# Antibody Fv substitutions against a putative Se/S carrier protein

The target is a putative Se/S carrier protein-like domain-containing protein from Clostridiaceae.

Target sequence: MSQQGFYVVVFDSTHHAISAEKQLKKEKIAFNVIPTPREITASCGLSIKFNAEVLGTVQKVVEQENIAVKGVYIIEKLHDRKRVTQVS

Starting Fv, numbered sequentially along each chain: VH: EVQLVQSGAEVKKPGASVKVSCKASGYTITDSFMYWVRQAPGQGLEWIGEIAPKTGKTNFNEKFKSRATLTVDTSTSTAYLELSSLRSEDTAVYYCARGLTFDYWGQGTLVTVSS VL: DIQMTQSPSSLSASVGDRVTITCKASQNIYANLAWFQQKPGKAPKGLIYSAKKLESGVPSRFSGSGSGTDFTLTISSLQPEDFATYYCQQHNPNSITFGQGTKVEIK

Predicted complex (target, then binder):
Amino acid sequence: MSQQGFYVVVFDSTHHAISAEKQLKKEKIAFNVIPTPREITASCGLSIKFNAEVLGTVQKVVEQENIAVKGVYIIEKLHDRKRVTQVS
Amino acid sequence: EVQLVQSGAEVKKPGASVKVSCKASGYTITDSFMYWVRQAPGQGLEWIGEIAPKTGKTNFNEKFKSRATLTVDTSTSTAYLELSSLRSEDTAVYYCARGLTFDYWGQGTLVTVSS
Amino acid sequence: DIQMTQSPSSLSASVGDRVTITCKASQNIYANLAWFQQKPGKAPKGLIYSAKKLESGVPSRFSGSGSGTDFTLTISSLQPEDFATYYCQQHNPNSITFGQGTKVEIK
């Protein structure tokens, strides 16, 4: 089945958000930095957006590099609203 | 330029241990995961394990988990693989490789295990 | 564990031939597949990562395609330096497996 949304990893620490961006870039993982979606309460206004293809790899990187995250969420576009579901 | 330079060939008896080094230059060793792979003579490539040098966290192929130890000394920019309880089937060339894409490889270290 | 099966195990080809090597994963690995070239006595060299992205310095005659379980490495016009053994590799979290290799020999 094709993916109908995107994933975002969200932080409460700017330090950890920056560390995640740097490490993912060095490992050639496809991602974008975006403003934290308004539906998600977080202390850090930056989040990392990525596709399902790299979900497991992103989780591995943040876990093994001791990068603290608030959570990983899937964001799906419904007819007239977004659905935000925490997946870890 | 990125280089991974490994220690020299080793000859060991069954039951012994071996420790292979991999010295990194041309980048900061904590910037990438380090992987270990081996290749028995005339055979294909086999993943042993990986280490995140910044944290020391490791992940192993289950086949090697009980016998392999991965470490990094950041002060010397050197990664190490130690393999214990050696058997003749552990005879292989052992490689270190950098990053999730394996973009740079060491030259290989031949470990020969014979009685 | 994810098994990677390459086809063929070996092939003979002439300079200028189009060469196709396939790799099949035992389960969905998305595009998390790399291709490596290895010459005798040398360490492997990366050719393609993420199924289709060329590593720096790799000639454009190499291309990769596929996603999910079925992947292909193509050499559009074989050159003398391309006679080697080729390996696919999957990198799903906490697991790395290589295909058994495909030896490309001169005819």

Nothing was tested at the bench; all structures and binding effects are model predictions.

## Trial 1: VH D31E and Y35W

These CDR-H1 substitutions reduced predicted binding, so the starting design remained the running best. VH Asp31 had packed against and salt-bridged target Lys26, and made a backbone hydrogen bond to target Gln23. The longer Glu kept only the salt bridge, while VH Trp35, like Tyr, just grazed target Lys60. VH Phe33 also lost its backbone hydrogen bond to target Glu27, suggesting a less snug loop.

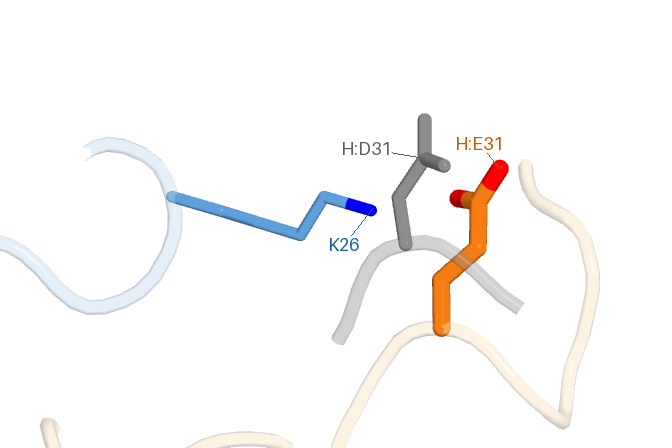
VH D31E beside target Lys26, with the old side chain gray, the new one orange and target residues blue. These views use one predicted model apiece and draw its polar contacts as dashes; some don't hold up in repeat predictions, and the text doesn't count them.

## Trial 2: VH T58S and L100Y

This pair was a far poorer predicted binder and was dropped. In CDR-H3, VH Leu100 had packed against target Glu27, Ile29 and Thr57, whereas VH Thr58 in CDR-H2 only brushed target Gln64. The variant could not be placed reliably, perhaps because an aromatic ring crowded that space.

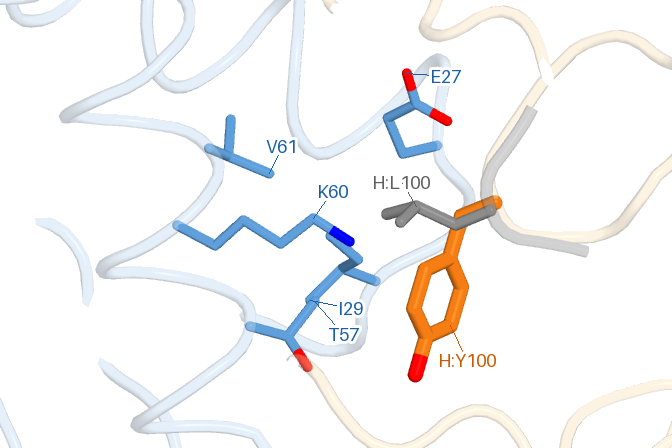
VH L100Y with target Glu27, Ile29, Thr57, Lys60 and Val61.

## Trial 3: VH L100I and VL N94Y

Predicted binding improved, and both substitutions entered the running best. VH Ile100 kept the backbone hydrogen bond to target Glu27 and packing against Glu27 and Ile29, but lost Thr57. In CDR-L3, VL Asn94 had scarcely reached target Lys60; Tyr packed against it and hydrogen-bonded to target Glu63. VH Tyr35 and Lys54 gained hydrogen bonds to target Lys60 and Gln23, respectively. Tyrosine's reach plausibly helped, though neither substitution was tried alone.

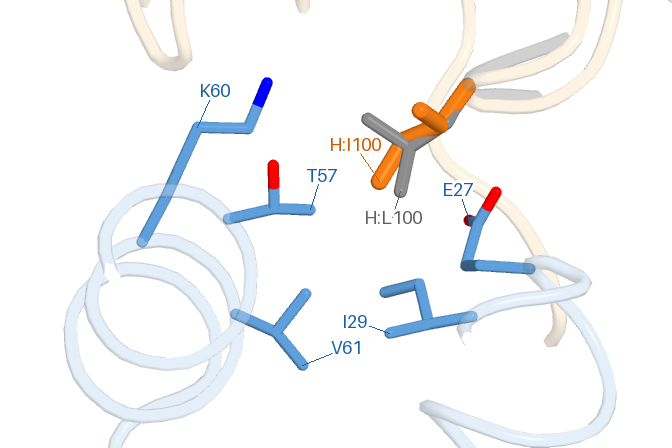
VH L100I with target Glu27, Ile29, Thr57, Lys60 and Val61.

## Trial 4: VH F33S and D103T

Predicted binding was much weaker, and the pair was discarded. VH Phe33 had lain against target Lys60, Val61 and Gln64, and VH Asp103 in CDR-H3 had salt-bridged target Lys28. No dependable pose emerged, probably because Ser could not cover that helical surface, Thr lacked the charge, or both.

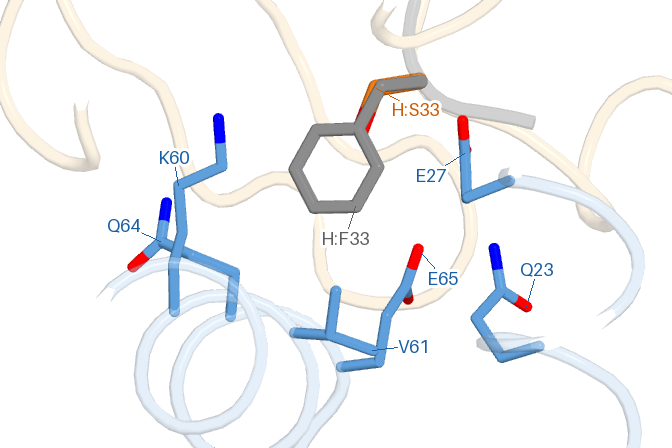
VH F33S laid onto the earlier pose, near target Lys60, Val61 and Gln64.

## Trial 5: VH T55I and VL Y49R

These substitutions were predicted to destabilize the complex and were not kept. In CDR-H2, VH Thr55 had hydrogen-bonded to the target Gln64 backbone; Ile, lacking a hydroxyl, only packed against target Glu63 and Gln64. Framework VL Arg49 packed against target Lys28 as Tyr had, but brought like charges together. Hydrogen bonds to target Gln23 and Glu27 also vanished. New salt bridges from VH Lys54 and Lys57 to target Glu65 and Glu63 apparently could not compensate.

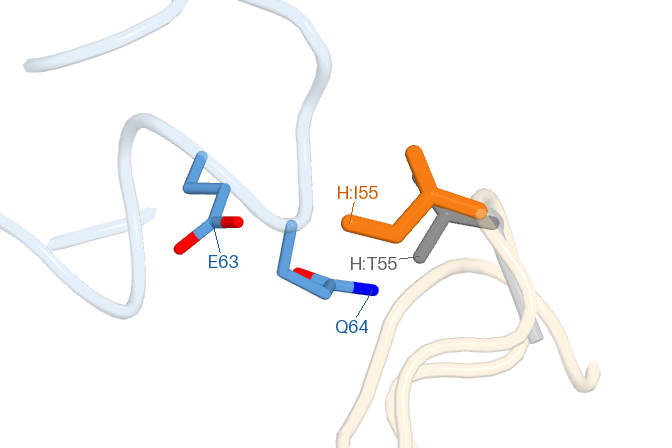
VH T55I near target Glu63 and Gln64, with the old binder laid onto the new pose.

## Trial 6: VH D31A and I100S

Predicted binding fell sharply, leaving the running best in place. VH Ala31 could not reproduce Asp's salt bridge to target Lys26, and small, polar VH Ser100 offered little to replace Ile against target Ile29. With no trustworthy pose, both explanations remained inferences.

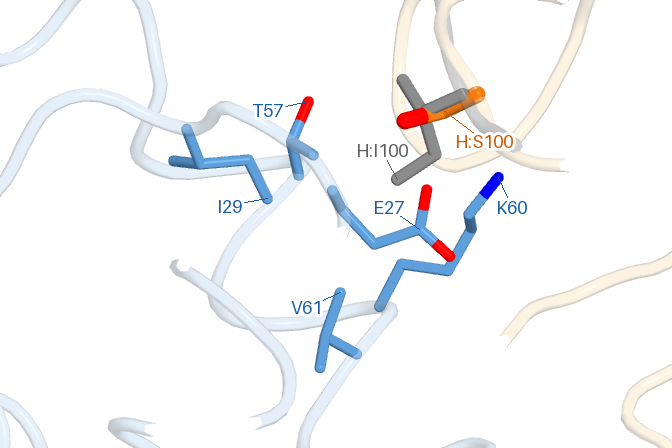
VH I100S laid onto the earlier pose, near target Glu27 and Ile29.

## Trial 7: VH S32G and I100P

The pair was predicted to diminish binding greatly and was set aside. VH Ser32 in CDR-H1 had only skimmed target Gln23 and Glu27, but VH Ile100 had bonded to Glu27 through its backbone. Proline has no amide hydrogen to donate, and glycine can loosen a loop; either might explain the uncertain pose.

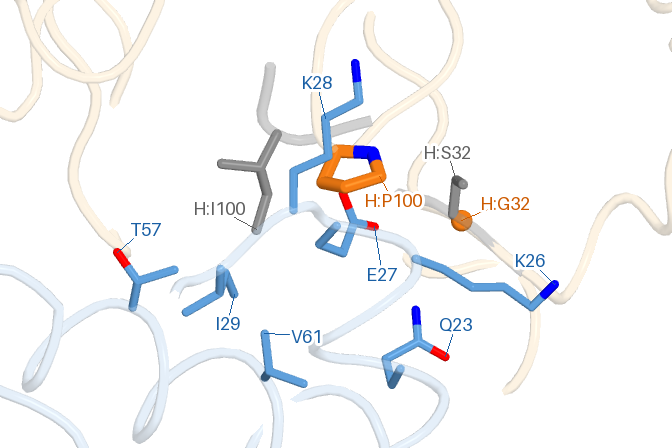
VH I100P and S32G laid onto the earlier pose, near target Gln23, Glu27 and Ile29.

## Trial 8: VH D31N and F33L

This variant was a much poorer predicted binder and went no further. Asn removed the charge facing target Lys26, and Leu removed the flat ring against target Lys60, Val61 and Gln64. The binder had no reliable placement, suggesting that similar shape or hydrophobicity was insufficient at one or both sites.

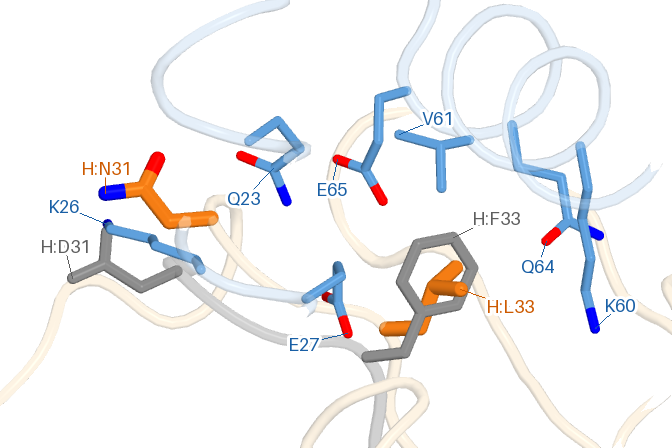
VH F33L and D31N with target Lys26, Lys60, Val61 and Gln64.

## Trial 9: VH D31L and I100A

Predicted binding was far weaker, so neither was retained. Nonpolar VH Leu31 could not pair with target Lys26 as Asp had, and VH Ala100 probably left a gap where Ile had met target Glu27 and Ile29. The pose was too uncertain to confirm either.

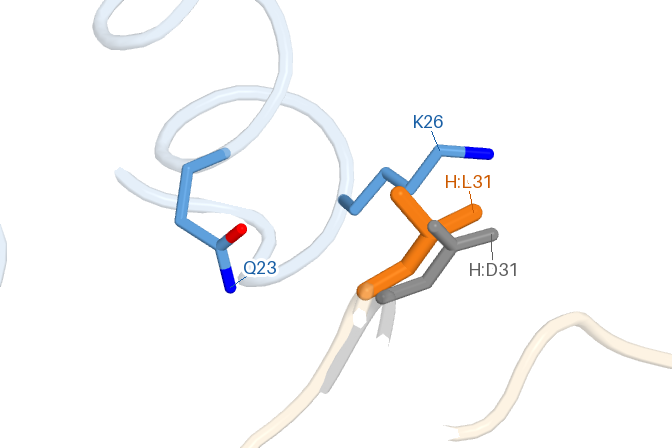
VH D31L laid onto the earlier pose, near target Gln23 and Lys26.

## Trial 10: VH I100A and VL Y94R

The complex was predicted to be strongly destabilized, and the running best stood. Besides shrinking VH Ile100, this replaced the VL Tyr94 contacts to target Lys60 and Glu63 with a positive side chain that Lys60 might repel. No convincing pose was found.

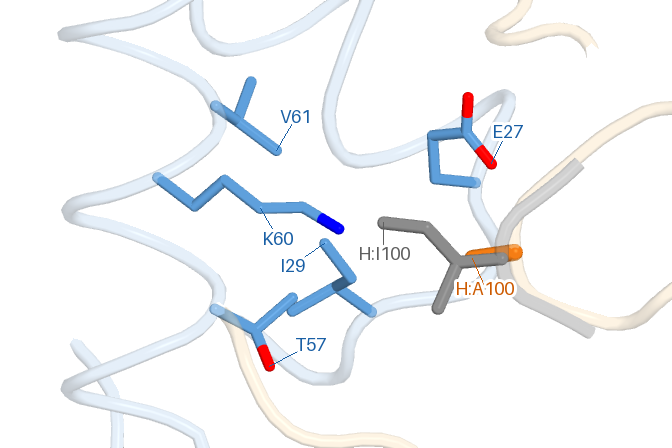
VH I100A laid onto the earlier pose, near target Glu27 and Ile29.

## Trial 11: VH Y35P and G99A

Predicted binding was greatly reduced, and the pair was dropped. Pro removed the VH Tyr35 hydroxyl that bonded to target Lys60 and may have distorted the strand. Ala added bulk in CDR-H3, where VH Gly99 had lightly touched target Glu27. The resulting pose was unreliable.

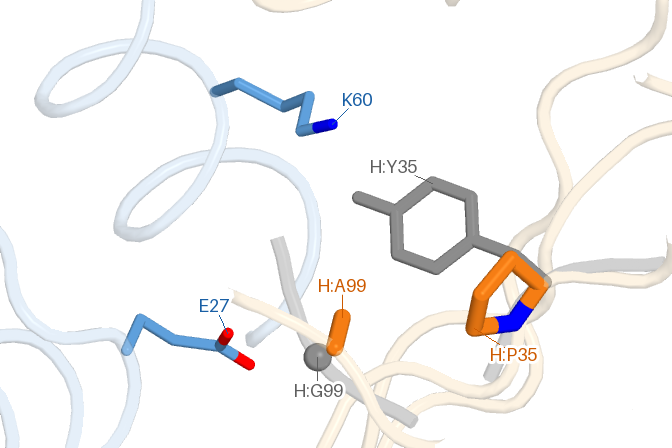
VH Y35P and G99A laid onto the earlier pose, near target Glu27 and Lys60.

## Trial 12: VH F33K and K54R

Neither was kept, as predicted binding became much weaker. VH Lys33 swapped the aromatic ring for a positive charge near target Lys60. In CDR-H2, Arg preserved the charge of VH Lys54, which had contacted target Gln23 and Glu65. No pose was credible; losing Phe33 seemed the likelier cause, since Ser and Leu there had accompanied similar drops.

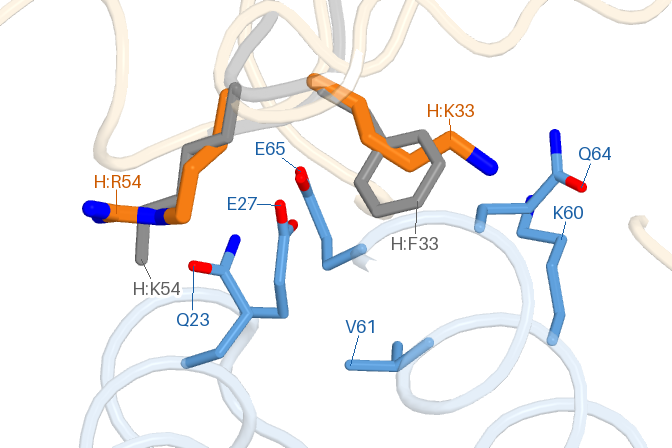
VH F33K and K54R laid onto the earlier pose, near target Gln23, Lys60, Val61 and Glu65.

## Trial 13: VH F102M and VL A31G

Together these were predicted to boost binding and joined the running best. Neither Phe nor Met at VH 102 in CDR-H3 touched the target consistently, and both Ala and Gly at VL 31 in CDR-L1 just grazed target Glu53. The benefit was probably indirect: neighbouring VH Thr101 gained a hydrogen bond to target Lys28, and VL Tyr30 packed against target Ala52.

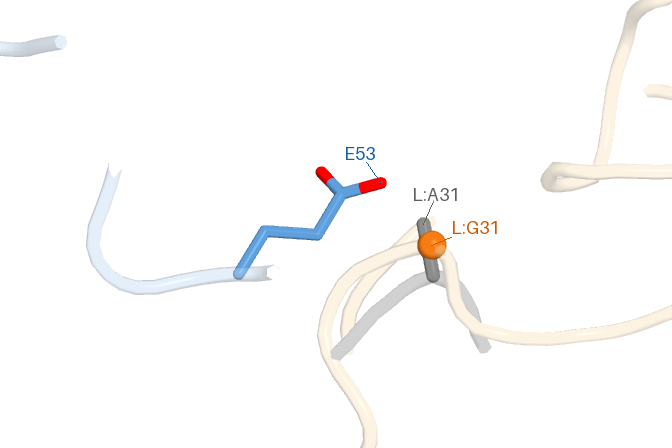
VL A31G beside target Glu53.

## Trial 14: VH I100L and VL G31A

These reversions gave a poorer predicted binder, so VH Ile100 and VL Gly31 stayed. Leu kept the target Glu27 contacts and reached target Ile29, which Ile no longer did, while Ala still barely met target Glu53. However, both contacts gained in trial 13 disappeared, as did VH Glu50 packing against target Lys60. Losses elsewhere seemingly outweighed the local gain.

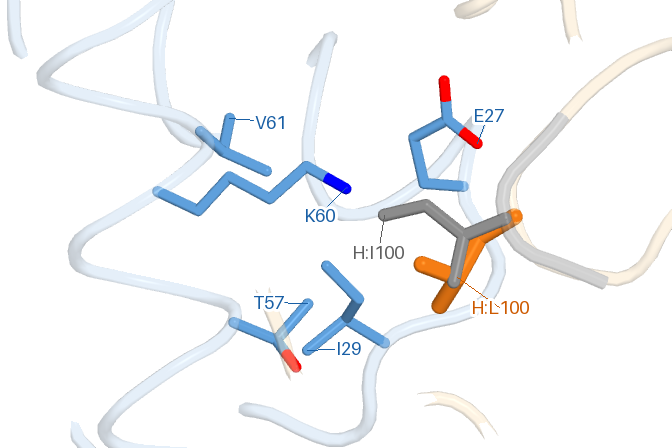
VH I100L with target Glu27, Ile29, Thr57, Lys60 and Val61.

## Trial 15: VH T58E and D103E

Predicted binding dropped steeply, and both were rejected. VH Glu58 lost Thr's slight contact with target Gln64. VH Glu103 retained Asp's salt bridge to target Lys28, although VH Thr101 lost its hydrogen bond there. These modest changes did not explain so large a drop.

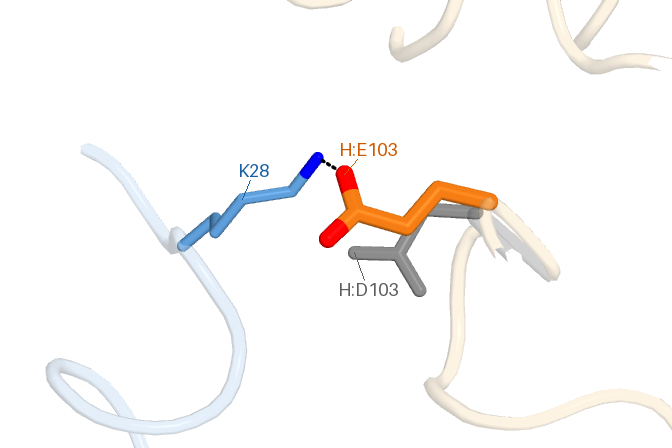
VH D103E beside target Lys28, with the old binder laid onto the new pose.

## Trial 16: VH S32I and A52S

Predicted binding was stronger, and both were carried forward. Where Ser had made glancing contact, VH Ile32 packed against target Lys26 and Glu27, whose long side chains offer nonpolar stems. In CDR-H2, VH Ser52 traded Ala's packing against target Gln64 for a hydrogen bond to target Glu65. VH Asp31 lost its bond to target Gln23 and switched its salt bridge from Lys26 to Lys22. Either substitution could have driven the gain.

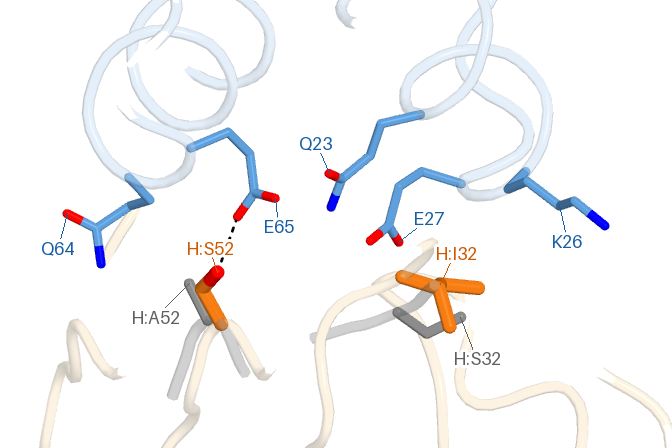
VH S32I and A52S with target Gln23, Lys26, Glu27, Gln64 and Glu65.

## What the predictions favor

The best design overall combined VH S32I, A52S, L100I and F102M with VL A31G and N94Y. It was a far better predicted binder than the starting Fv, with a confidently modelled interface.

Final sequence: VH: EVQLVQSGAEVKKPGASVKVSCKASGYTITDIFMYWVRQAPGQGLEWIGEISPKTGKTNFNEKFKSRATLTVDTSTSTAYLELSSLRSEDTAVYYCARGITMDYWGQGTLVTVSS VL: DIQMTQSPSSLSASVGDRVTITCKASQNIYGNLAWFQQKPGKAPKGLIYSAKKLESGVPSRFSGSGSGTDFTLTISSLQPEDFATYYCQQHNPYSITFGQGTKVEIK

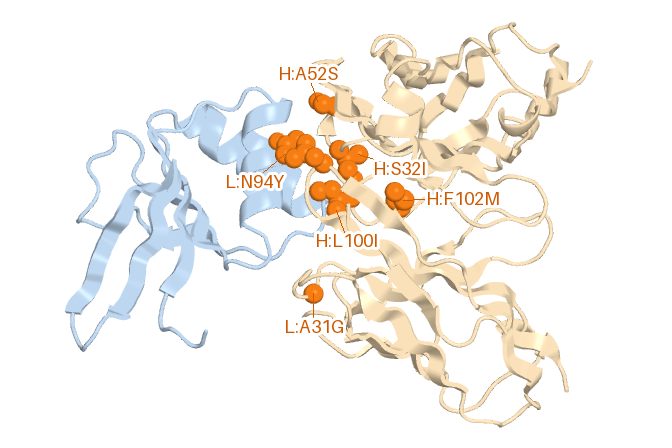
The final complex, with the target pale blue, the binder pale orange and substituted side chains as orange spheres.

The predictions favored an aromatic VH Phe33 against target Lys60, Val61 and Gln64, with branched aliphatic side chains at VH 32 and 100 around target Glu27. Acidic partners suited the target's lysines: VH Asp31 for Lys22 or Lys26, VH Asp103 and VL Glu55 for Lys28, and VH Glu50 for Lys60. Hydrogen bonds from VH Tyr35 and VL His91 also held Lys60, while VL Tyr94 and polar VH Ser52, Lys54, Thr55 and Lys57 engaged target Glu63 through Asn66.

Since substitutions came in pairs, individual blame remained uncertain. Still, the predictions argued against replacing VH Phe33, Asp31 or Asp103, putting small, aromatic or proline residues at VH 100, and adding positive charge beside target Lys28 or Lys60.